Biochemist: The target is a YCII-related domain-containing protein from Pseudomonadota, and the binder is an antibody Fv.

Target sequence: MHIIFLRFGSNRAQASEHAAAHLQWIQQGISSGVFLLAGSLDQAQGGVVLATGIDRAEIERVVAEDPFVAHGIVDAEIRSITPARMAEGMAALLRDVDESAAAG

Starting Fv: VH: EVQLVQSGAEVKKPGSSVKVSCKASGGTFSNYAYSWVRQAPGQGLEWMGGIFPLLGTTNYAQKFQGRVTITADESTSTAYMELSSLRSEDTAVYYCARGLGRFFSPYSWGQGTLVTVSS VL: NFMLTQPHSVSESPGKTVTISCTRSSGKIYWYPVYWYQQRPGSAPTTVIYRANKRASGVPDRFSGSIDSSSNSASLTISGLKTEDEADYYCQSSDSNGFILVFGGGTKLTVL

Backbone model:
């Protein structure tokens, strides 16, 4: 599972010019099943995306395709985690990579 | 352990329907997506559709839209695939498969059910 | 709509290495995790590789999966070939909506 922070950077003023393409990138992620959630950081600091189903190398390529990343509108930080404890029902939504984790 | 046990072989006439069952064991039934994949004699694998019982979502390949119905019964841990308006080209082995979670991509496979459509 | 293209057949000698390719016709392959399945004659498929590069339970280390973004393809590599590896191999991926699945046409591996 990956937590992706998309914090506004030096080219923030260009956001409106690329907003439609950025939303298409989000929609592709949700449609493909890779993105579980996309949301805003508090105080208008940027966005956050939760992702599963692909490895670190692949998510780095996916994130590099974000028009906001490509044009320096946001700076991306990817935190990859292995979910350990979760509410009932969440395991099926987050479970993905290791068959031993899916056996339970 | 995951086991997917399918119903037995069937012989059907053109224009009729078939309903194949897939009883799952191992894990919580509703937490996994179930897919149906068919294979005509001498041909490759063809995905028909799937169900994710936890959210009640179903998806069908466009080729089978309107002819296939996929359901699940949590109380019996059984997934079902019903194919209507059968034709001779529907003669195939029908597999059920279970993913690792919400994704339909097969991980565990049933033994297959031969469906023969002949006049 | 997209297709996954595999060679119809490959062959190699015992002890050697073979690579089976799977090329995606549209959409970038790293968005859509690739799975690999083995099917021996008269048997149900079994999962070999899930999510591009992870071996399923009980699959020997000589099986590996990879992707190449520049050619938009996935590969199944089998080293130290054994006669028991003779089977049909299918790749599988999803469409741009992520919930419609497509299989490749399959590759017959012959071990001579």
């Amino acid at each position: 599972m990956h937590i992706i922070f998309l914090r506004f950077g030096s080219n923030r003023a260009q956001a409106s010019e690329h907003a439609a393409a950025h939303l298409q990138w989000i929609q592709q992620g949700i449609s493909s099943g890779v993105f579980l959630l996309a949301g805003s950081l508090d105080q208008a600091q940027g966005g956050v995306v939760l992702a599963t189903g692909i490895d670190r190398a692949e998510i780095e390529r996916v994130v590099a395709e974000d028009p906001f990343v490509a044009h320096g509108i946001v700076d991306a930080e990817i935190r990859s985690i292995t979910p350990a404890r979760m509410a009932e029902g969440m395991a099926a939504l987050l479970r993905d990579v290791d068959e031993s984790a899916a056996a339970g | 352990e995951v086991q997917l046990v399918q119903s037995g072989a069937e012989v059907k006439k053109p224009g009729s329907s078939v309903k194949v069952s897939c009883k799952a064991s191992g894990g919580t039934f509703s937490n996994y997506a179930y897919s149906w994949v068919r294979q005509a004699p001498g041909q490759g694998l063809e995905w028909m559709g799937g169900i994710f019982p936890l959210l009640g979502t179903t998806n069908y390949a466009q080729k089978f839209q309107g002819r296939v119905t996929i359901t699940a019964d949590e109380s019996t841990s059984t997934a079902y695939m019903e194919l209507s308006s059968l034709r001779s080209e529907d003669t195939a082995v029908y597999y059920c498969a279970r993913g690792l979670g919400r994704f339909f991509s097969p991980y565990s496979w049933g033994q297959g059910t031969l469906v023969t459509v002949s006049s | 709509n997209f297709m996954l293209t595999q060679p119809h057949s490959v062959s190699e000698s015992p002890g050697k290495t073979v690579t089976i390719s799977c090329t995606r016709s549209s959409g970038k392959i790293y968005w859509y995790p690739v799975y690999w399945y083995q099917q021996r004659p008269g048997s149900a498929p079994t999962t070999v590789i899930y999510r591009a590069n992870k071996r399923a339970s009980g699959v020997p280390d000589r099986f590996s999966g990879s992707i190449d973004s520049s050619s938009n393809s996935a590969s199944l590599t089998i080293s130290g070939l054994k006669t028991e590896d003779e089977a049909d191999y299918y790749c599988q991926s999803s469409d741009s909506n992520g919930f419609i699945l497509v299989f490749g046409g399959g590759t017959k591996l012959t071990v001579l």

Where is the site?

Structural biologist: It spans the target's helices around Q28 and V62, loops around G33 and I54, and a stretch running onward from A92. All the structures and binding effects we discuss are computed predictions, not measurements. Numbering is sequential along each chain. Antibody residues carry HC or LC for heavy or light chain, and unlabelled residues are the target's.

Biochemist: What happens with LC N53R, LC N97P and LC F99Y?

Structural biologist: LC N53, in CDR-L2, hydrogen-bonds to D55. In CDR-L3, LC N97 grazes S31 and S32, and LC F99 grazes S31 and G33. Predicted affinity rises over the start, making this design the current lead. The arginine forms salt bridges with D55 and E58, the tyrosine rests against G33, and the proline brushes S31. Matching that acidic patch probably helps, though no substitution is tested alone.

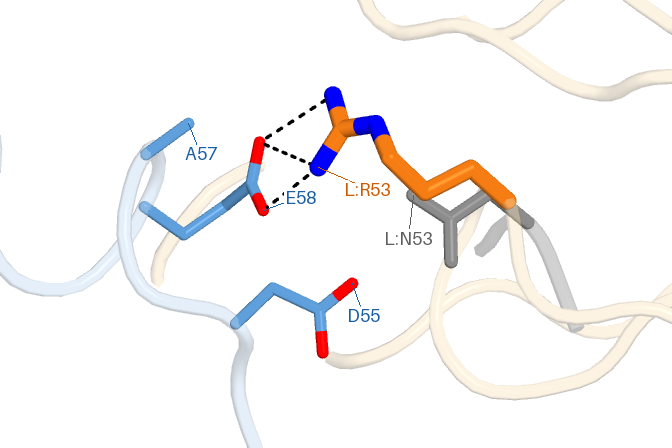
LC N53R beside target D55, A57 and E58, with the old side chain gray, the new one orange and target residues blue. Dashes in these pictures mark polar contacts in a single prediction; the text follows the consensus of the predictions, so the two can differ.

Biochemist: And adding LC A52N and LC S96N?

Structural biologist: LC A52, in CDR-L2, has no stable contact, while LC S96, in CDR-L3, hydrogen-bonds to S31 and touches S32. The pair raises predicted affinity and joins the current lead. LC N52 only skims E58, and LC N96 skims Q28 and S31. Elsewhere LC W31 gains contact with V34 while LC Y50 loses V97 and D98, so the contacts don't readily explain the gain.

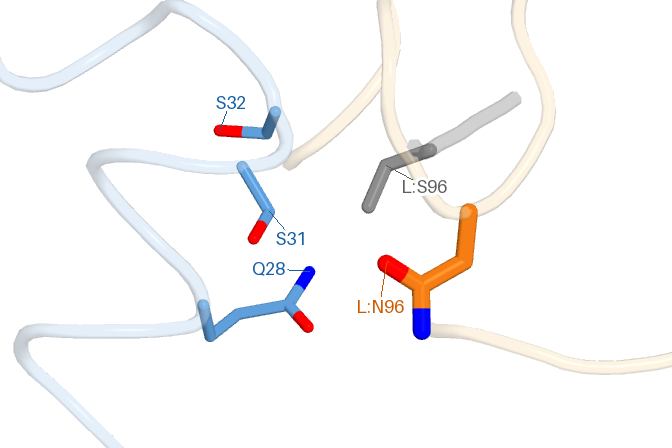
LC S96N with target Q28, S31 and S32.

Biochemist: How about LC Y30V, LC Y32R and LC G98S?

Structural biologist: In CDR-L1, LC Y30 lies along E58, R61, V62 and E65, hydrogen-bonding to E65, and LC Y32 bonds to Q28 and touches S32. LC G98, in CDR-L3, shares a backbone hydrogen bond with S31. Predicted affinity falls sharply, so the current lead stands. Valine misses E65, arginine only grazes Q28, and serine has no lasting contact. Losing hydrogen bonds at all these positions is a likely cause.

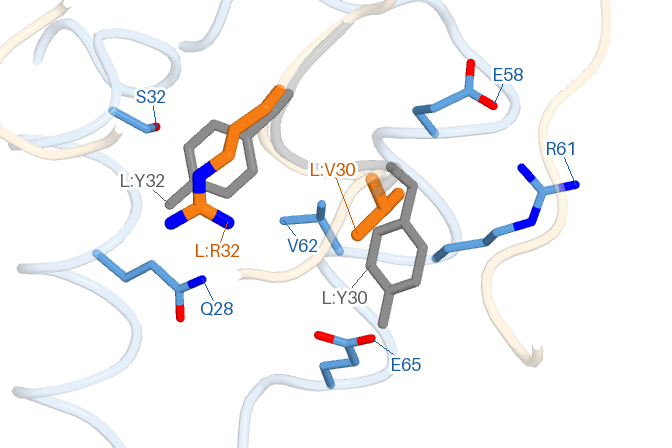
LC Y30V and LC Y32R with target Q28, S32, E58, R61, V62 and E65.

Biochemist: What does HC R102H with LC Y30L do?

Structural biologist: HC R102, in CDR-H3, hydrogen-bonds to T52 and the backbones of G33, A92 and L93, while LC Y30 has its bond to E65. There is a large fall in predicted affinity against the current lead. Histidine stays with A92 and L93 but loses G33 and T52, and leucine misses E65. Both replacements probably lack the reach and hydrogen-bonding groups of the originals.

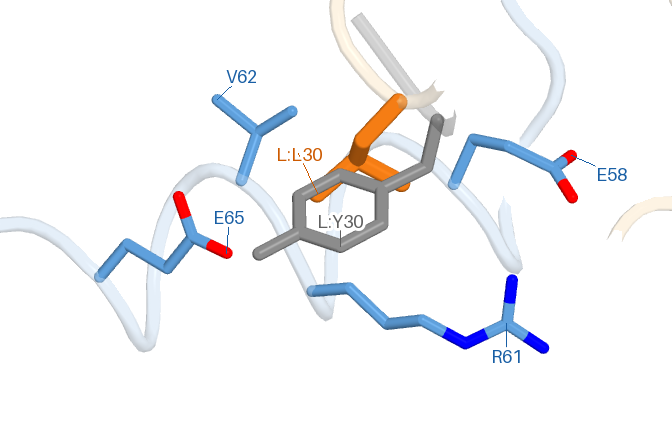
LC Y30L with target E58, R61, V62 and E65.

Biochemist: And HC R102V with LC G98N?

Structural biologist: The arginine links G33, T52, A92 and L93, and the glycine bonds to the S31 backbone. Predicted affinity falls far below the current lead's. No reliable binding pose emerges, so I can't describe new contacts. Valine's side chain cannot donate hydrogen bonds, which may be the difficulty.

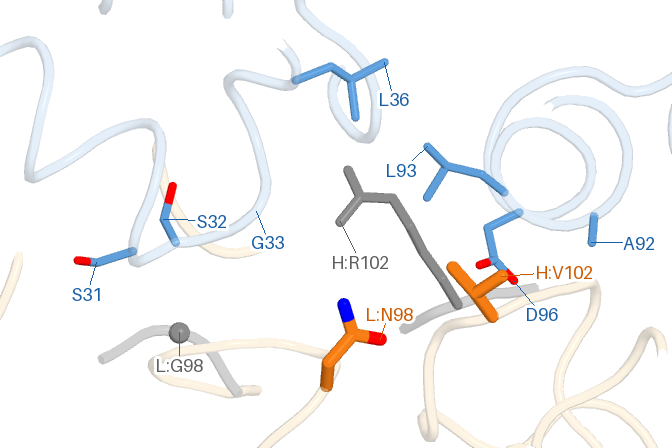
HC R102V and LC G98N with target residues including S31, G33, A92 and L93.

Biochemist: What about LC W31L and LC P33W?

Structural biologist: Both sit in CDR-L1. LC W31 nestles among Q28, G29, V34, F35 and V62, and LC P33 rests on I54. This design suffers a steep fall in predicted affinity, and its placement is too uncertain to read. Leucine may underfill the broad, partly hydrophobic space the indole occupies, while tryptophan may crowd the proline's spot.

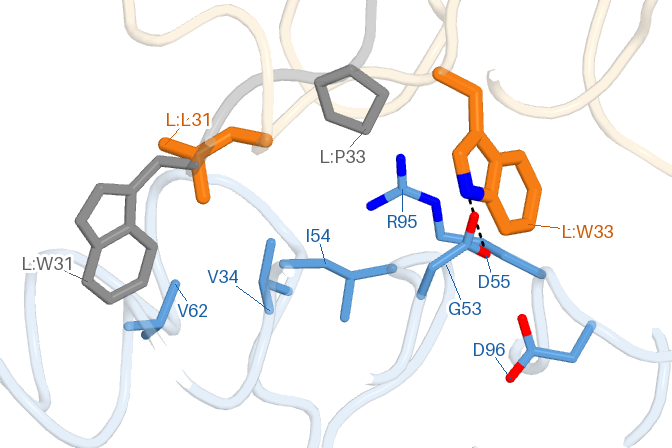
LC W31L and LC P33W with target residues including V34, G53, I54 and V62.

Biochemist: How does HC R102T with LC W31Y fare?

Structural biologist: These replace the arginine bonded to T52 and the target backbone, and the tryptophan against V34, F35 and V62. Predicted affinity falls heavily, again without a dependable pose, and the current lead is kept. Threonine is probably too short to span the arginine's partners, and tyrosine offers less ring surface than tryptophan, but their effects can't be separated.

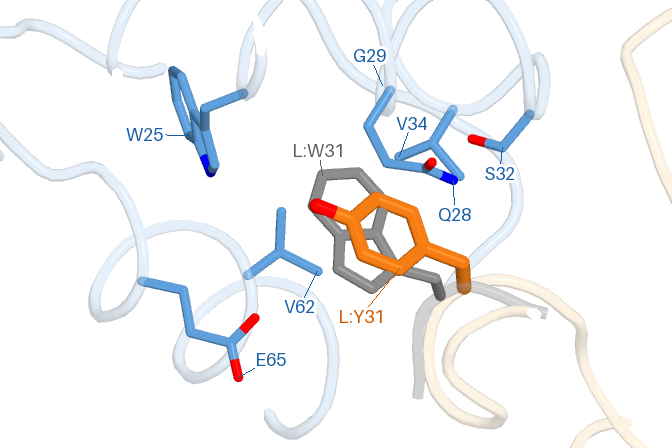
LC W31Y with target residues including W25, Q28, V34, V62 and E65.

Biochemist: And LC W31Y paired with LC P33L?

Structural biologist: In the current lead, the tryptophan touches both helices plus V34 and F35, and the proline meets I54. The result is a large fall in predicted affinity. Tyrosine keeps Q28 and V62 and bonds to E65, but gives up G29, V34 and F35. Leucine touches G53 and I54. The pose shifts, and HC R102 loses its bonds to T52 and A92, suggesting that the fit of CDR-L1 also helps position the heavy chain.

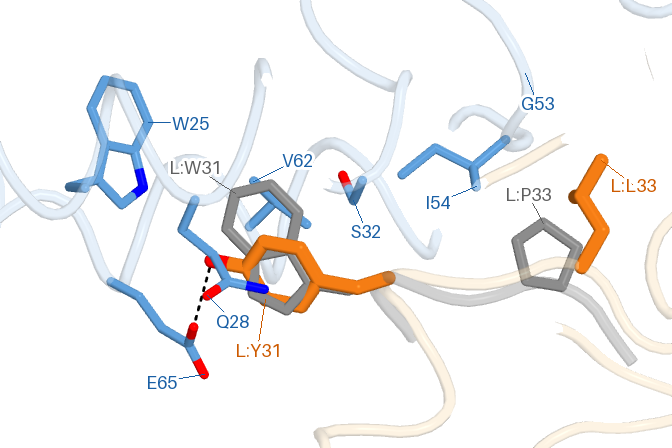
LC W31Y and LC P33L with target residues including Q28, G53, I54, V62 and E65.

Biochemist: What comes of LC P97N and LC G98N?

Structural biologist: The proline brushes S31, and the glycine bonds to its backbone. Predicted affinity is essentially unchanged, so the current lead stays. Both asparagines touch S31 lightly, the backbone bond disappears, and LC Y50 gains contact with V97. That bond seems dispensable, which casts suspicion on the accompanying substitutions in the earlier designs that change LC G98.

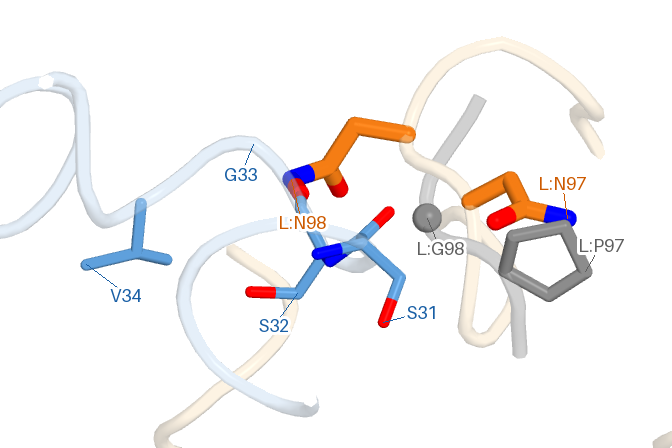
LC G98N and LC P97N with target S31, S32, G33 and V34.

Biochemist: What about HC L100R and HC F103R?

Structural biologist: In CDR-H3, HC L100 leans on V97, and HC F103 covers G33 and G53. Predicted affinity falls, and neither is kept. HC R100 forms a salt bridge with D98 and HC R103 bonds to the G33 backbone, but HC R102 loses its bonds to T52 and A92. The new polar contacts apparently don't repay the lost hydrophobic packing and the disturbance to their neighbour.

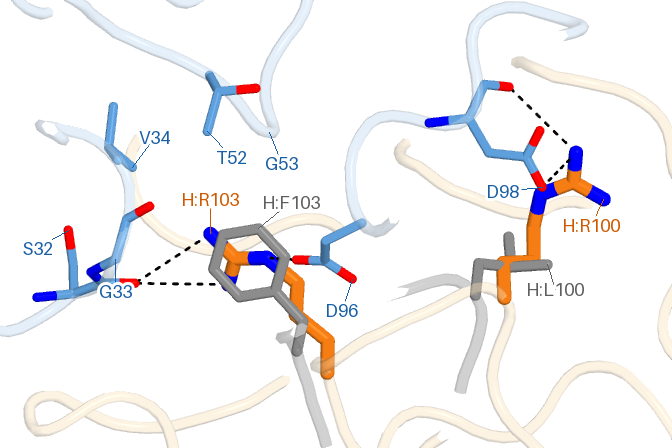
HC F103R and HC L100R with target residues including G33, T52, G53 and D98.

Biochemist: And HC L55I with HC L100I?

Structural biologist: HC L55, in CDR-H2, just reaches L93, and HC L100 contacts V97. Here predicted affinity rises, and this design becomes the current lead. HC I55 remains marginal, whereas HC I100 lies along R95, D96, V97 and D98. HC Y32 gains a hydrogen bond to R95, and HC F103 trades G33 for D96. Isoleucine branches nearer the backbone, which may fit this target loop better, although HC L55I could contribute too.

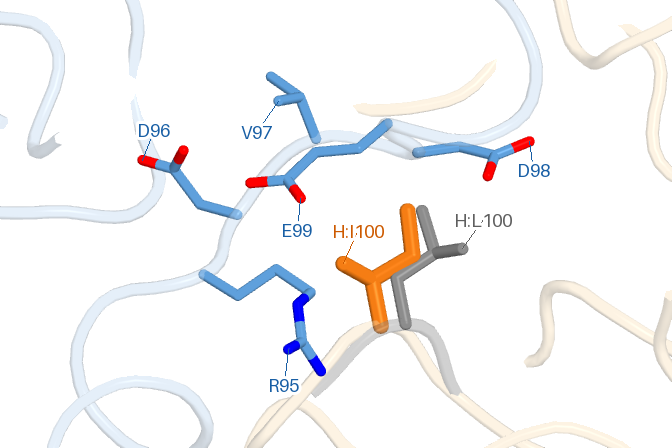
HC L100I with target R95 through E99.

Biochemist: What do HC Y107H, LC Y30R and LC N52K do together?

Structural biologist: HC Y107, in CDR-H3, touches and hydrogen-bonds to D98. LC Y30 does the same with E65, and LC N52 skims E58. Relative to the current lead, predicted affinity falls sharply, with no trustworthy pose to inspect. Positive charge near acidic residues is apparently not enough, perhaps because the tyrosines supply both a flat surface and a well-placed hydroxyl.

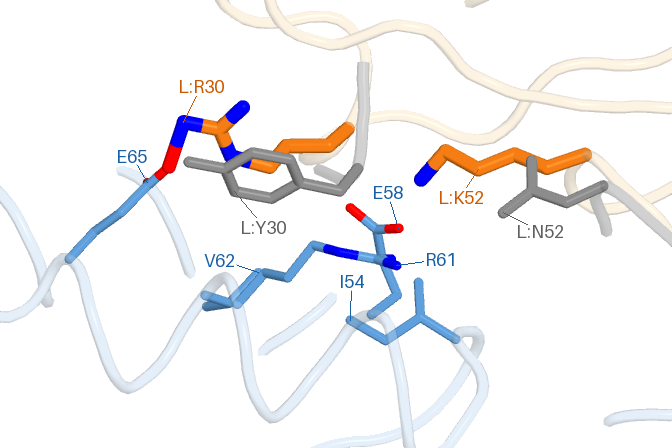
LC Y30R and LC N52K with target I54, E58, R61, V62 and E65.

Biochemist: How about HC I100W and LC Y30N?

Structural biologist: The isoleucine spans R95 to D98, and the tyrosine follows the helix from E58 to E65. Predicted affinity falls a long way. Tryptophan contacts only R95, and asparagine retains E58 and R61 but loses V62 and E65. HC R102 also loses T52. One replacement is plausibly too bulky for its place and the other too short.

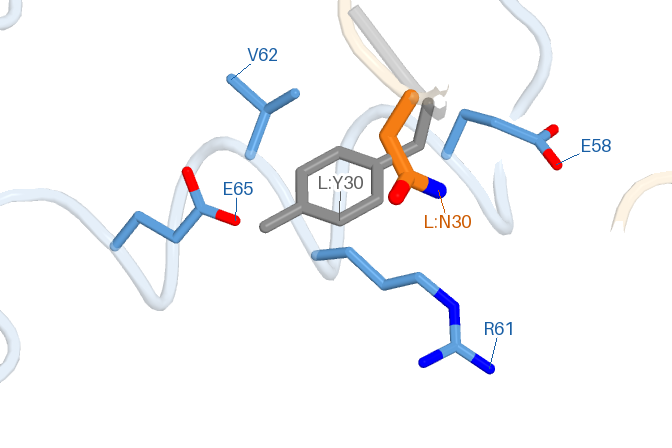
LC Y30N with target E58, R61, V62 and E65.

Biochemist: What happens when LC P97N and LC G98N go into the current lead, now that it has the isoleucines?

Structural biologist: As before, the proline grazes S31 and the glycine bonds to its backbone. Predicted affinity holds about level, and the pair isn't adopted. Neither asparagine keeps a consistent contact, and LC N96 loses a bond to the S32 backbone. This part of CDR-L3 again looks tolerant.

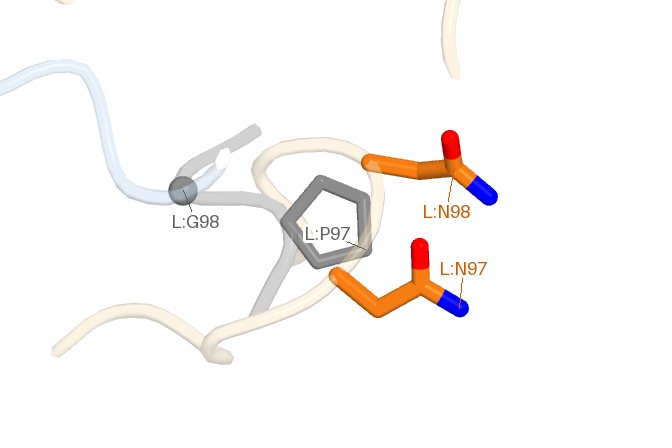
LC G98N and LC P97N, with the old binder laid onto the new pose and no target residue near enough to draw.

Biochemist: And HC I100L, LC Y32N and LC P97N?

Structural biologist: HC I100 covers R95 to D98, LC Y32 rests on S32, and LC P97 brushes S31. This combination brings a fall in predicted affinity. Leucine reaches only V97, LC N32 scarcely meets S32, and LC N97 settles against S31. The bonds from HC Y32 to R95 and HC R102 to T52 disappear. Since LC P97N appears in neutral designs, reduced packing at the other two positions is the likelier cause.

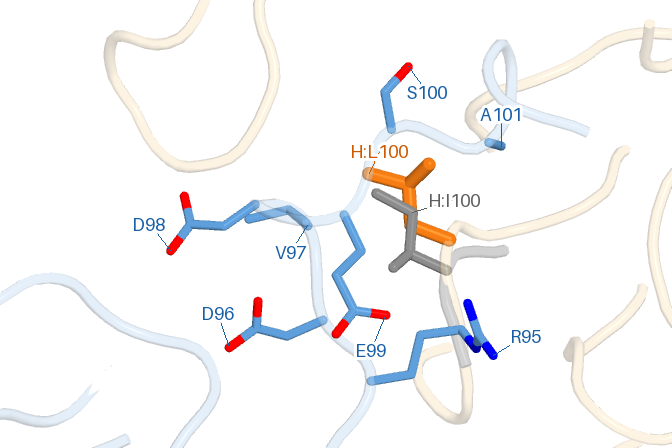
HC I100L with target R95 through A101.

Biochemist: Which design ranks highest overall?

Structural biologist: The one carrying HC L55I, HC L100I, LC A52N, LC N53R, LC S96N, LC N97P and LC F99Y. Its predicted affinity is far above the start's, and its interface is modelled with confidence.

Its sequence: VH: EVQLVQSGAEVKKPGSSVKVSCKASGGTFSNYAYSWVRQAPGQGLEWMGGIFPLIGTTNYAQKFQGRVTITADESTSTAYMELSSLRSEDTAVYYCARGIGRFFSPYSWGQGTLVTVSS VL: NFMLTQPHSVSESPGKTVTISCTRSSGKIYWYPVYWYQQRPGSAPTTVIYRNRKRASGVPDRFSGSIDSSSNSASLTISGLKTEDEADYYCQSSDNPGYILVFGGGTKLTVL

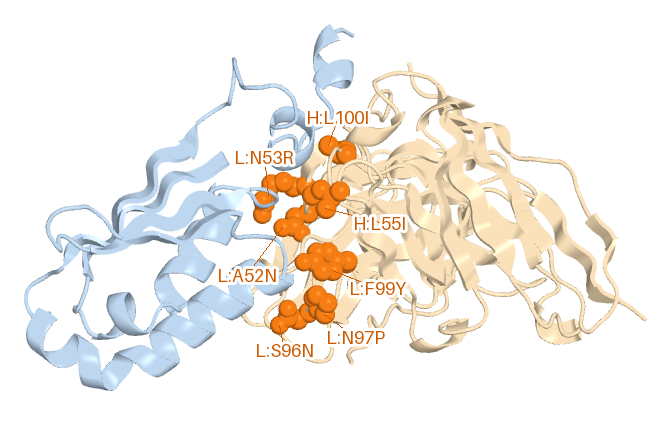
The whole final complex, with the target pale blue, the binder pale orange and side chains that differ from the start as orange spheres.

Biochemist: So what does this target want from a binder?

Structural biologist: The predictions favor large aromatics against its helices: tyrosine at LC 30, reaching E65, and tryptophan at LC 31, against V34, F35 and V62, with a compact proline at LC 33 on I54. In CDR-H3, they favor arginine at HC 102 for T52 and the nearby backbone, isoleucine at HC 100 along R95 to D98, phenylalanine at HC 103 over G53, and tyrosine at HC 107 bonding to D98. The acidic D55, E58 and D96 pair with a basic cluster of LC R51, LC R53 and LC K54.

Because the substitutions come in groups, each preference is an inference. Still, the predictions argue against shortening HC R102, replacing the CDR-L1 aromatics, enlarging LC P33 or HC I100, and trading close packing for extra positive charge. LC 97 and LC 98 appear to leave the most room for variation.